# Redesigning a nanobody against acylphosphatase

A lysine projects from a helix of the target, an acylphosphatase from Bacillaceae, and meets acidic side chains of the starting nanobody. The binder's CDR2 loop pairs backbone to backbone with a nearby target strand, while CDR3 rests against the helix. All structures and binding effects here are computed predictions, not experimental findings.

Target sequence: MVKTKLFVHGHVQGVGFRYYAQTKAIHRNIKGFAKNMDNGSVEIVAEGETRQLEAFIDDMKKGSPLAKVKDIEQTECSEEETFSAFDIRY

Starting nanobody: EVQLVESGGGLVQPGGSLRLSCAASGRTDSIDIMAWFRQAPGQEREFVAGIDRERIVKLYADSVRGRFTNSRDNSKNTLYLQMNSLRAEDTAVYYCAAAVKLSYMDVTRLNLWDYWGQGTLVTVSS

In silico complex, binder last:
């Protein structure tokens, strides 16, 4: 299991993007969360098998139908929190 | 093949800024992902920042996130690293790297990068 953190920038709030992320995460057995940030981006913490995480990131590049993903900032996630589901956080 | 040449290194005070460039030449149309690494004396070479061909996925080591910004000008085949709020621990030789195909999850694995530059020295000292 590998964990990564993403900040998704663009027109990504109020357009069903966190639900899209959750749906893709469930399909790919990815745990973690998606959370809207005050600056308009979506923070995603994702934990899963390496190949499934790669596919999940490619899903985030495409975005939900109404979203416009401009860029994705990926950084290491060293938090020791483990996840049992993929949650939408507020 | 592909050749990478870094420039822009130098001496700067803590809190200062530098912009590094990496000019790529040769068969650059095959390059998928490019990155910056650095190596301080006595340390292992470490990943700093990466960027994919489409410039959508941008990767950063935690130690530089928020201070460093990478960018890529595909028309000039040039990778840039804007380094702000520099600290003494940023002192290192900075290397440009490129790969034909490399997973976002494998960017820290040195042996998977196909091409390397010779490096440019950045010294952050009061």
């Amino acid at each position: 299991m590998v964990k990564t953190k993403l900040f998704v920038h663009g027109h990504v709030q109020g357009v069903g993007f966190r639900y899209y992320a959750q749906t893709k995460a469930i399909h790919r057995n990815i745990k973690g969360f998606a959370k809207n940030m005050d600056n308009g981006s979506v923070e995603i913490v994702a934990e899963g098998e390496t190949r499934q995480l790669e596919a999940f990131i490619d899903d985030m590049k495409k975005g939900s139908p109404l979203a416009k993903v401009k860029d994705i900032e990926q950084t290491e996630c060293s938090e020791e929190e483990t996840f049992s589901a993929f949650d939408i956080r507020y | 093949e592909v050749q990478l040449v870094e420039s822009g290194g130098g001496l700067v005070q803590p809190g200062g800024s530098l912009r590094l460039s990496c000019a790529a030449s040769g068969r650059t149309d095959s390059i998928d992902i490019m990155a910056w690494f650095r190596q301080a004396p006595g340390q292992e070479r470490e990943f700093v920042a990466g960027i994919d061909r489409e410039r959508i996925v941008k990767l950063y080591a935690d130690s530089v996130r928020g201070r460093f910004t990478n960018s890529r000008d595909n028309s000039k085949n040039t990778l840039y690293l804007q380094m702000n709020s520099l600290r003494a621990e940023d002192t290192a030789v900075y290397y440009c790297a490129a790969a034909v195909k490399l997973s976002y999850m494998d960017v820290t694995r040195l042996n998977l990068w196909d091409y390397w530059g010779q490096g440019t020295l950045v010294t952050v000292s009061s």

Numbering runs sequentially along each chain, without an antibody scheme. Each candidate is built from and compared with the template, the best design so far.

## Tyr104Arg

Problem: Binder Tyr104, in CDR3, lies against target Ile57 and hydrogen-bonds to Lys61. Is the target predicted to be bound less tightly after Tyr104Arg?

Solution: No, far more tightly, and this candidate becomes the template. Arginine keeps the Ile57 contact, forms salt bridges with target Glu54 and Asp58, and adds backbone hydrogen bonding with Glu54. Pairing with these acids probably outweighs the nearby positive charge of Lys61.

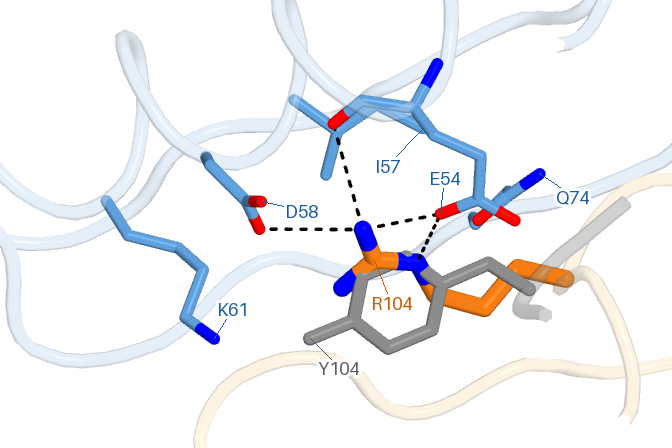
Tyr104Arg, old side chain gray and new orange, with target Glu54, Ile57, Asp58 and Lys61 in blue. In every panel, a dashed line is a polar contact in that particular model; the text follows the consensus of the predictions, so the two can differ.

## Met105Phe

Problem: Binder Met105, in CDR3, touches target Val2, Leu53, Glu54 and Ile57. What happens to predicted binding with Met105Phe?

Solution: It decreases, so the template stands. Phenylalanine also reaches target Thr4 and Thr50, but binder Arg104 stops packing against target Glu54. The rigid ring may fit less comfortably than flexible methionine and disturb its neighbor.

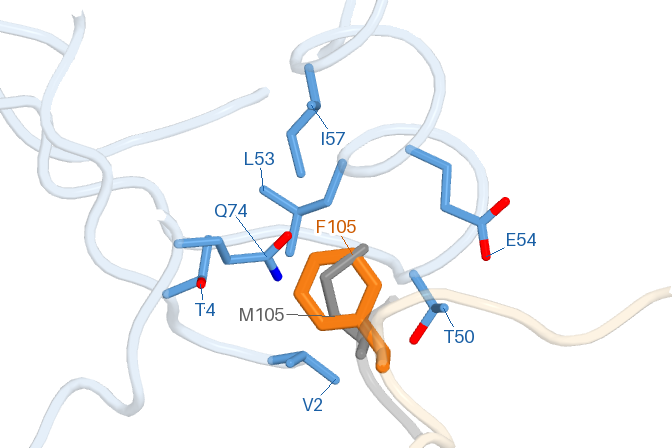
Met105Phe with target Val2, Thr4, Thr50, Leu53, Glu54 and Ile57.

## Glu54Asp and Thr108Lys

Problem: The binder's own Glu54, in CDR2, forms a salt bridge with target Lys61, while its Thr108, in CDR3, has no steady contact. How would binding shift with Glu54Asp and Thr108Lys together?

Solution: It is predicted to strengthen, and both replacements enter the template. The shorter aspartate keeps the bridge to Lys61, and Lys108 forms a new one with target Glu76. That added pair is a plausible cause, but neither replacement is tested alone.

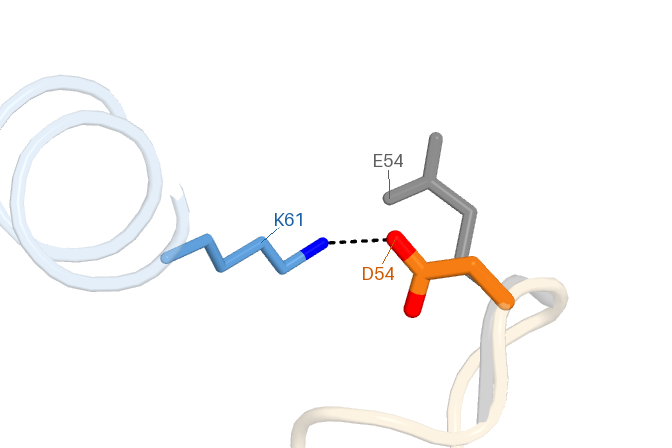
Binder Glu54Asp with target Lys61.

## Ile56Tyr

Problem: Binder Ile56, in CDR2, touches target Lys61, Asp71 and Ile72, and pairs with the backbone of Ile72. Does Ile56Tyr loosen the modelled binding?

Solution: Yes, greatly, and the template is kept. The backbone bond and Lys61 contact survive, but tyrosine trades packing on Asp71 and Ile72 for target Val69. A compact, branched side chain seems to sit better against this strand.

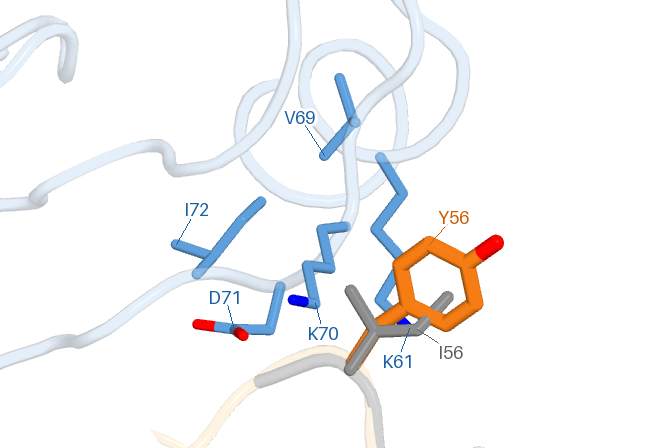
Ile56Tyr with target Lys61, Val69, Asp71 and Ile72.

## Val57Ile

Problem: Binder Val57, in CDR2, nestles against target Lys61 and Ile72. Suppose Val57Ile is introduced: what happens to computed binding?

Solution: It decreases, and valine stays. Isoleucine retains those contacts and also touches the target's Ile57. The contacts do not explain the loss, though the extra carbon may crowd the space between helix and strand.

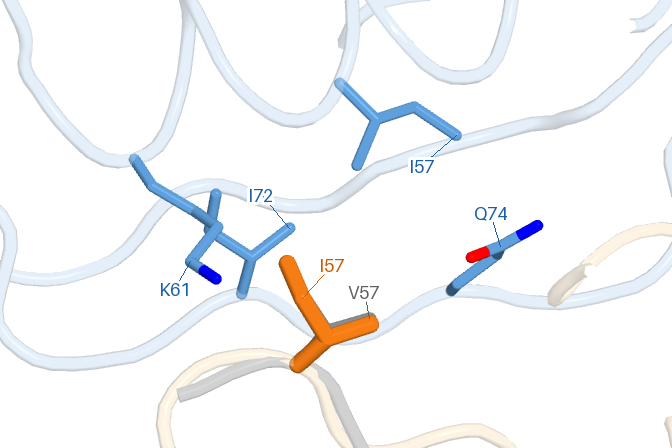
Binder Val57Ile with target Ile57, Lys61 and Ile72.

## Leu110Ala

Problem: Binder Leu110, in CDR3, makes no lasting contact with the target. How would binding respond to Leu110Ala?

Solution: It is predicted to stay about the same, and the template keeps leucine. Alanine makes no steady contact either, so this side chain appears to contribute little to the interface.

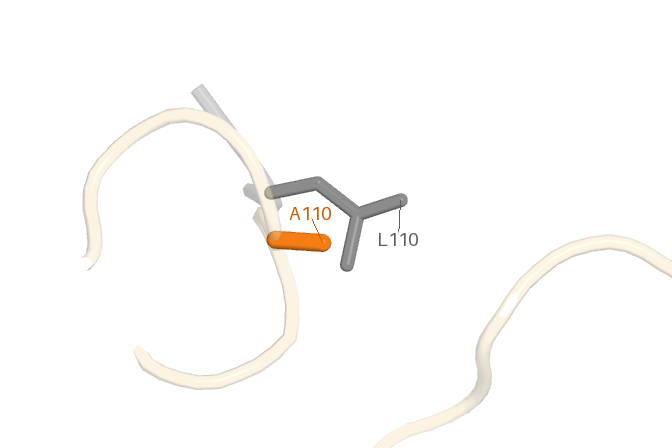
Leu110Ala, with no target residue close enough to be drawn.

## Leu59Tyr

Problem: Binder Leu59, in CDR2, rests on target Gln74. Is a looser hold predicted after Leu59Tyr?

Solution: Yes, much looser, so leucine remains. Tyrosine still touches Gln74, reaches target Thr75 and hydrogen-bonds to the Glu76 backbone. However, binder Arg65 loses contact with Thr75, and Arg104 loses a hydrogen bond to the backbone of target Glu54. The larger ring may shift the binder's seating.

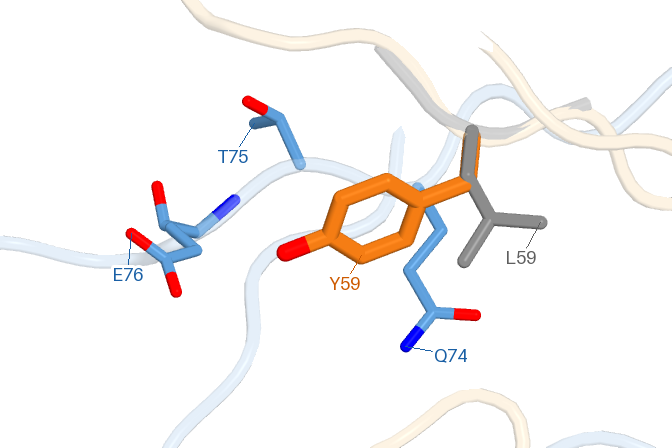
Leu59Tyr with target Gln74, Thr75 and Glu76.

## Val57Ile and Met105Phe

Problem: Binder Val57 touches target Lys61 and Ile72, and Met105 covers Val2, Leu53, Glu54 and Ile57. What happens to predicted binding when Val57Ile and Met105Phe are combined?

Solution: It falls sharply, leaving the template unchanged. Each larger residue gains the same contacts as it does alone, while binder Ser103 and Arg104 stop packing on target Glu54. Both replacements are unfavorable separately, and their costs appear to accumulate.

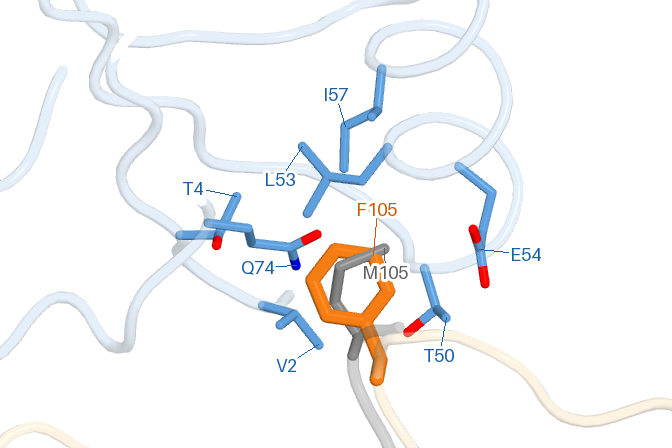
Met105Phe with target Val2, Thr4, Thr50, Leu53, Glu54 and Ile57.

## Arg104Tyr and Lys108Thr

Problem: Binder Arg104 pairs with target Glu54 and Asp58, and Lys108 with Glu76. How would binding shift on reverting both, through Arg104Tyr and Lys108Thr?

Solution: It is predicted to weaken greatly, so neither reversion is kept. Tyrosine only packs on target Glu54 and Ile57, and threonine has no steady partner. The lost salt bridges probably matter, though this candidate cannot apportion the cost.

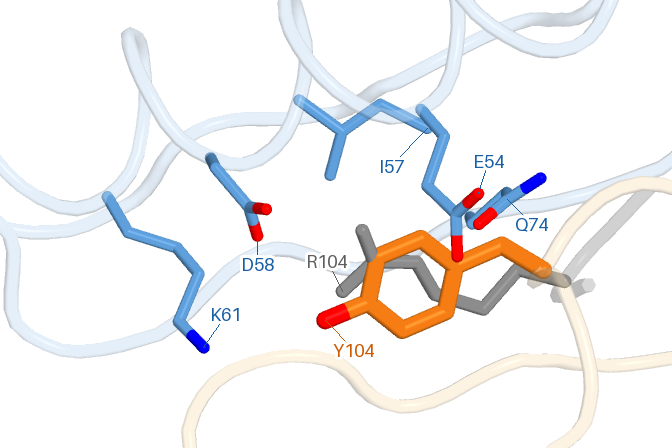
Arg104Tyr with target Glu54, Ile57, Asp58 and Lys61.

## Ile56Trp and Arg104Tyr

Problem: Binder Ile56 lies against target Lys61 and Asp71 and bonds to the Ile72 backbone, while Arg104 engages Glu54 and Asp58. Is weaker binding expected after Ile56Trp and Arg104Tyr?

Solution: Yes, far weaker, and the template stands. The model cannot place this candidate reliably, so its contacts are unknown. Bulk at 56 and lost charge at 104 could both contribute.

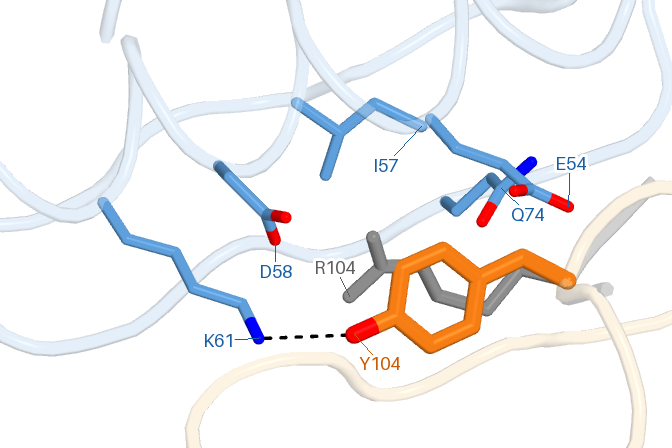
Arg104Tyr with target Glu54, Ile57, Asp58 and Lys61.

## Lys58Tyr

Problem: Binder Lys58, in CDR2, pairs through its backbone with target Ile72 and Gln74. What does Lys58Tyr do to computed binding?

Solution: Binding decreases, and lysine is retained. Tyrosine preserves the backbone pairing and adds contact with target Asp71, so the contacts offer no clear explanation. A positive charge may simply suit this acidic strand better.

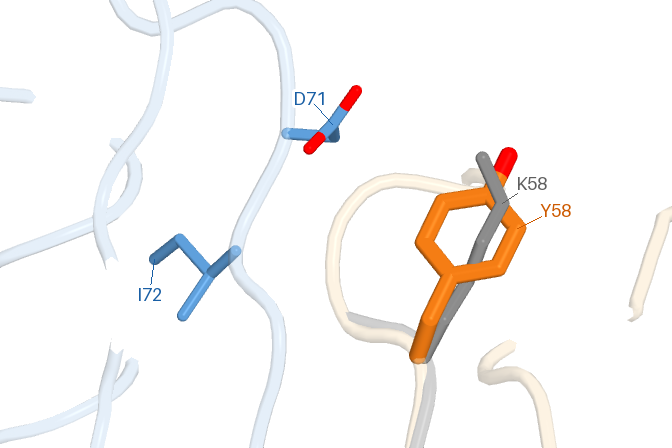
Lys58Tyr with target Asp71 and Ile72.

## Arg104Ser

Problem: Binder Arg104 lies across target Ile57 and bridges to Glu54 and Asp58. How would binding change with Arg104Ser?

Solution: It would likely weaken a great deal, and arginine stays. Serine only hydrogen-bonds to target Gln74, and binder Met105 loses touch with target Glu54. Short and neutral, serine seems unable to replace either the charge or the packing.

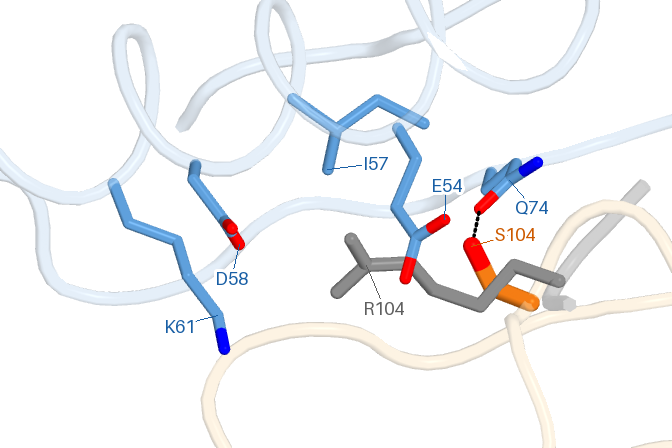
Arg104Ser with target Glu54, Ile57, Asp58, Lys61 and Gln74.

## Arg104Tyr and Met105Gln

Problem: Binder Arg104 pairs with target Glu54 and Asp58, while Met105 contacts Val2, Leu53, Glu54 and Ile57. Do Arg104Tyr and Met105Gln loosen the predicted grip?

Solution: Yes, greatly, so the template is unchanged. Tyrosine forms no salt bridges. Glutamine touches target Val2, Thr50 and Leu53 and hydrogen-bonds to Gln74, but leaves Glu54 and Ile57. An amide may suit this largely hydrophobic patch poorly, although its effect is not isolated.

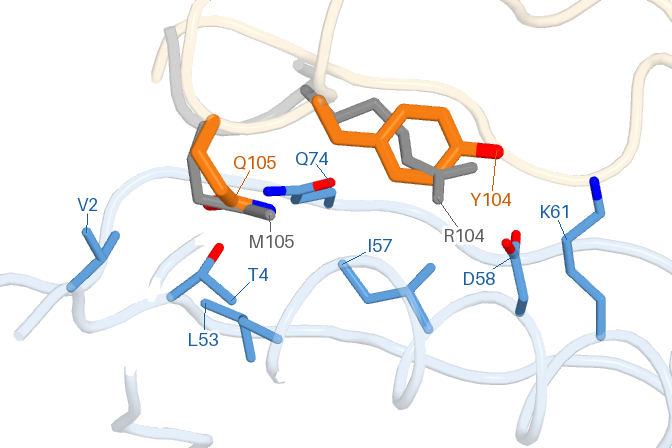
Met105Gln and Arg104Tyr with target Val2, Leu53, Ile57, Asp58, Lys61 and Gln74.

## Arg104Tyr

Problem: Binder Arg104 again starts out paired with target Glu54 and Asp58. What happens to modelled binding with Arg104Tyr alone?

Solution: It drops steeply, and the template holds. Tyrosine packs on target Glu54 and Ile57 and hydrogen-bonds to Asp58 and Lys61, while binder Ser103 and Met105 lose some packing on the helix. Neutral hydrogen bonds apparently cannot replace the salt bridges. This reversion could by itself account for the earlier paired candidates that contain it.

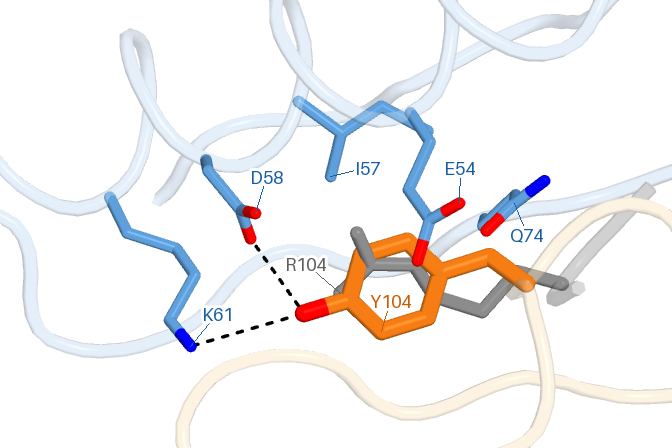
Arg104Tyr with target Glu54, Ile57, Asp58 and Lys61.

## Arg55Gly

Problem: Binder Arg55, in CDR2, has no steady partner on the target. How would binding shift if the binder took on Arg55Gly?

Solution: It is predicted to strengthen, and this candidate becomes the template. Glycine has no steady partner either, so contacts do not explain the gain. It may ease the loop's turn, or removing a positive charge may help the neighboring aspartates attract target Lys61.

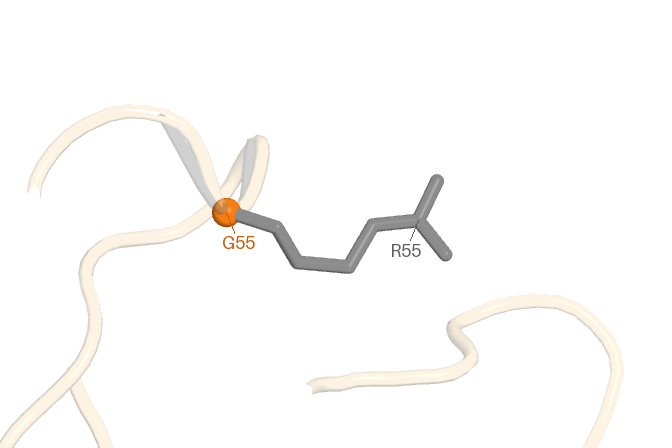
Arg55Gly, with no target residue near enough to be drawn.

## Met105Arg

Problem: Binder Met105 sits against target Val2, Leu53, Glu54 and Ile57. Is the target predicted to be bound less tightly after Met105Arg?

Solution: Yes, far less tightly, and methionine stays. Arginine touches Val2 and hydrogen-bonds to target Thr50, but abandons Leu53, Glu54 and Ile57. Binder Ser103 and Arg104 also lose hydrogen bonding to target Glu54. A charged group probably suits this greasy patch poorly and unsettles the loop.

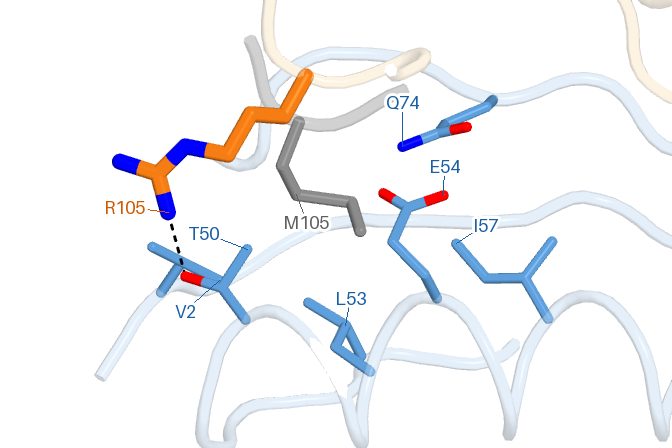
Met105Arg with target Val2, Thr50, Leu53, Glu54 and Ile57.

## What this target wants from a binder

The best design carries Glu54Asp, Arg55Gly, Tyr104Arg and Thr108Lys. Its interface is modelled with confidence, and its predicted binding is far stronger than at the start.

Final nanobody: EVQLVESGGGLVQPGGSLRLSCAASGRTDSIDIMAWFRQAPGQEREFVAGIDRDGIVKLYADSVRGRFTNSRDNSKNTLYLQMNSLRAEDTAVYYCAAAVKLSRMDVKRLNLWDYWGQGTLVTVSS

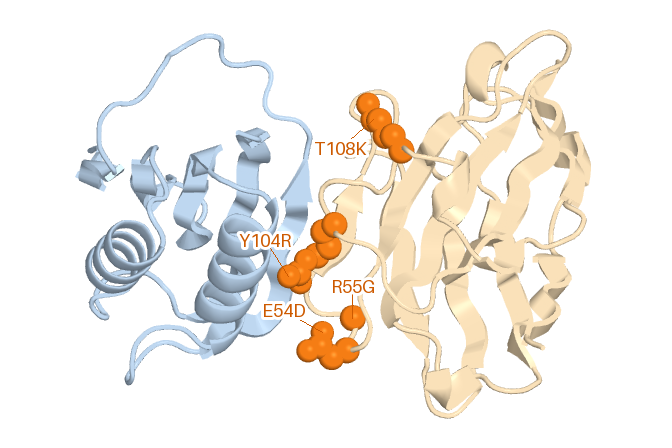
The whole final complex, target pale blue and binder pale orange, with side chains that differ from the start as orange spheres.

The predictions most clearly favor a long, positive side chain at binder position 104, where arginine meets target Glu54 and Asp58. Beside it they favor flexible, hydrophobic Met105 over target Val2, Leu53 and Ile57. The best design also sets binder Asp52 and Asp54 against target Lys61, Arg65 against Glu73, and Lys108 against Glu76, though their separate contributions are untested.

Along the target strand, binder residues 56, 58 and 60 pair with the backbone of Ile72 and Gln74. Here the predictions prefer modest aliphatic side chains in the binder, namely Ile56, Val57 and Leu59, with lysine at 58 and glycine at 55.

They disfavor tyrosine at binder positions 56, 58 and 59, extra bulk at 57, tyrosine or serine at 104, and phenylalanine or arginine at 105. On this surface, matched charges and a comfortable fit appear to count for more than additional contacts.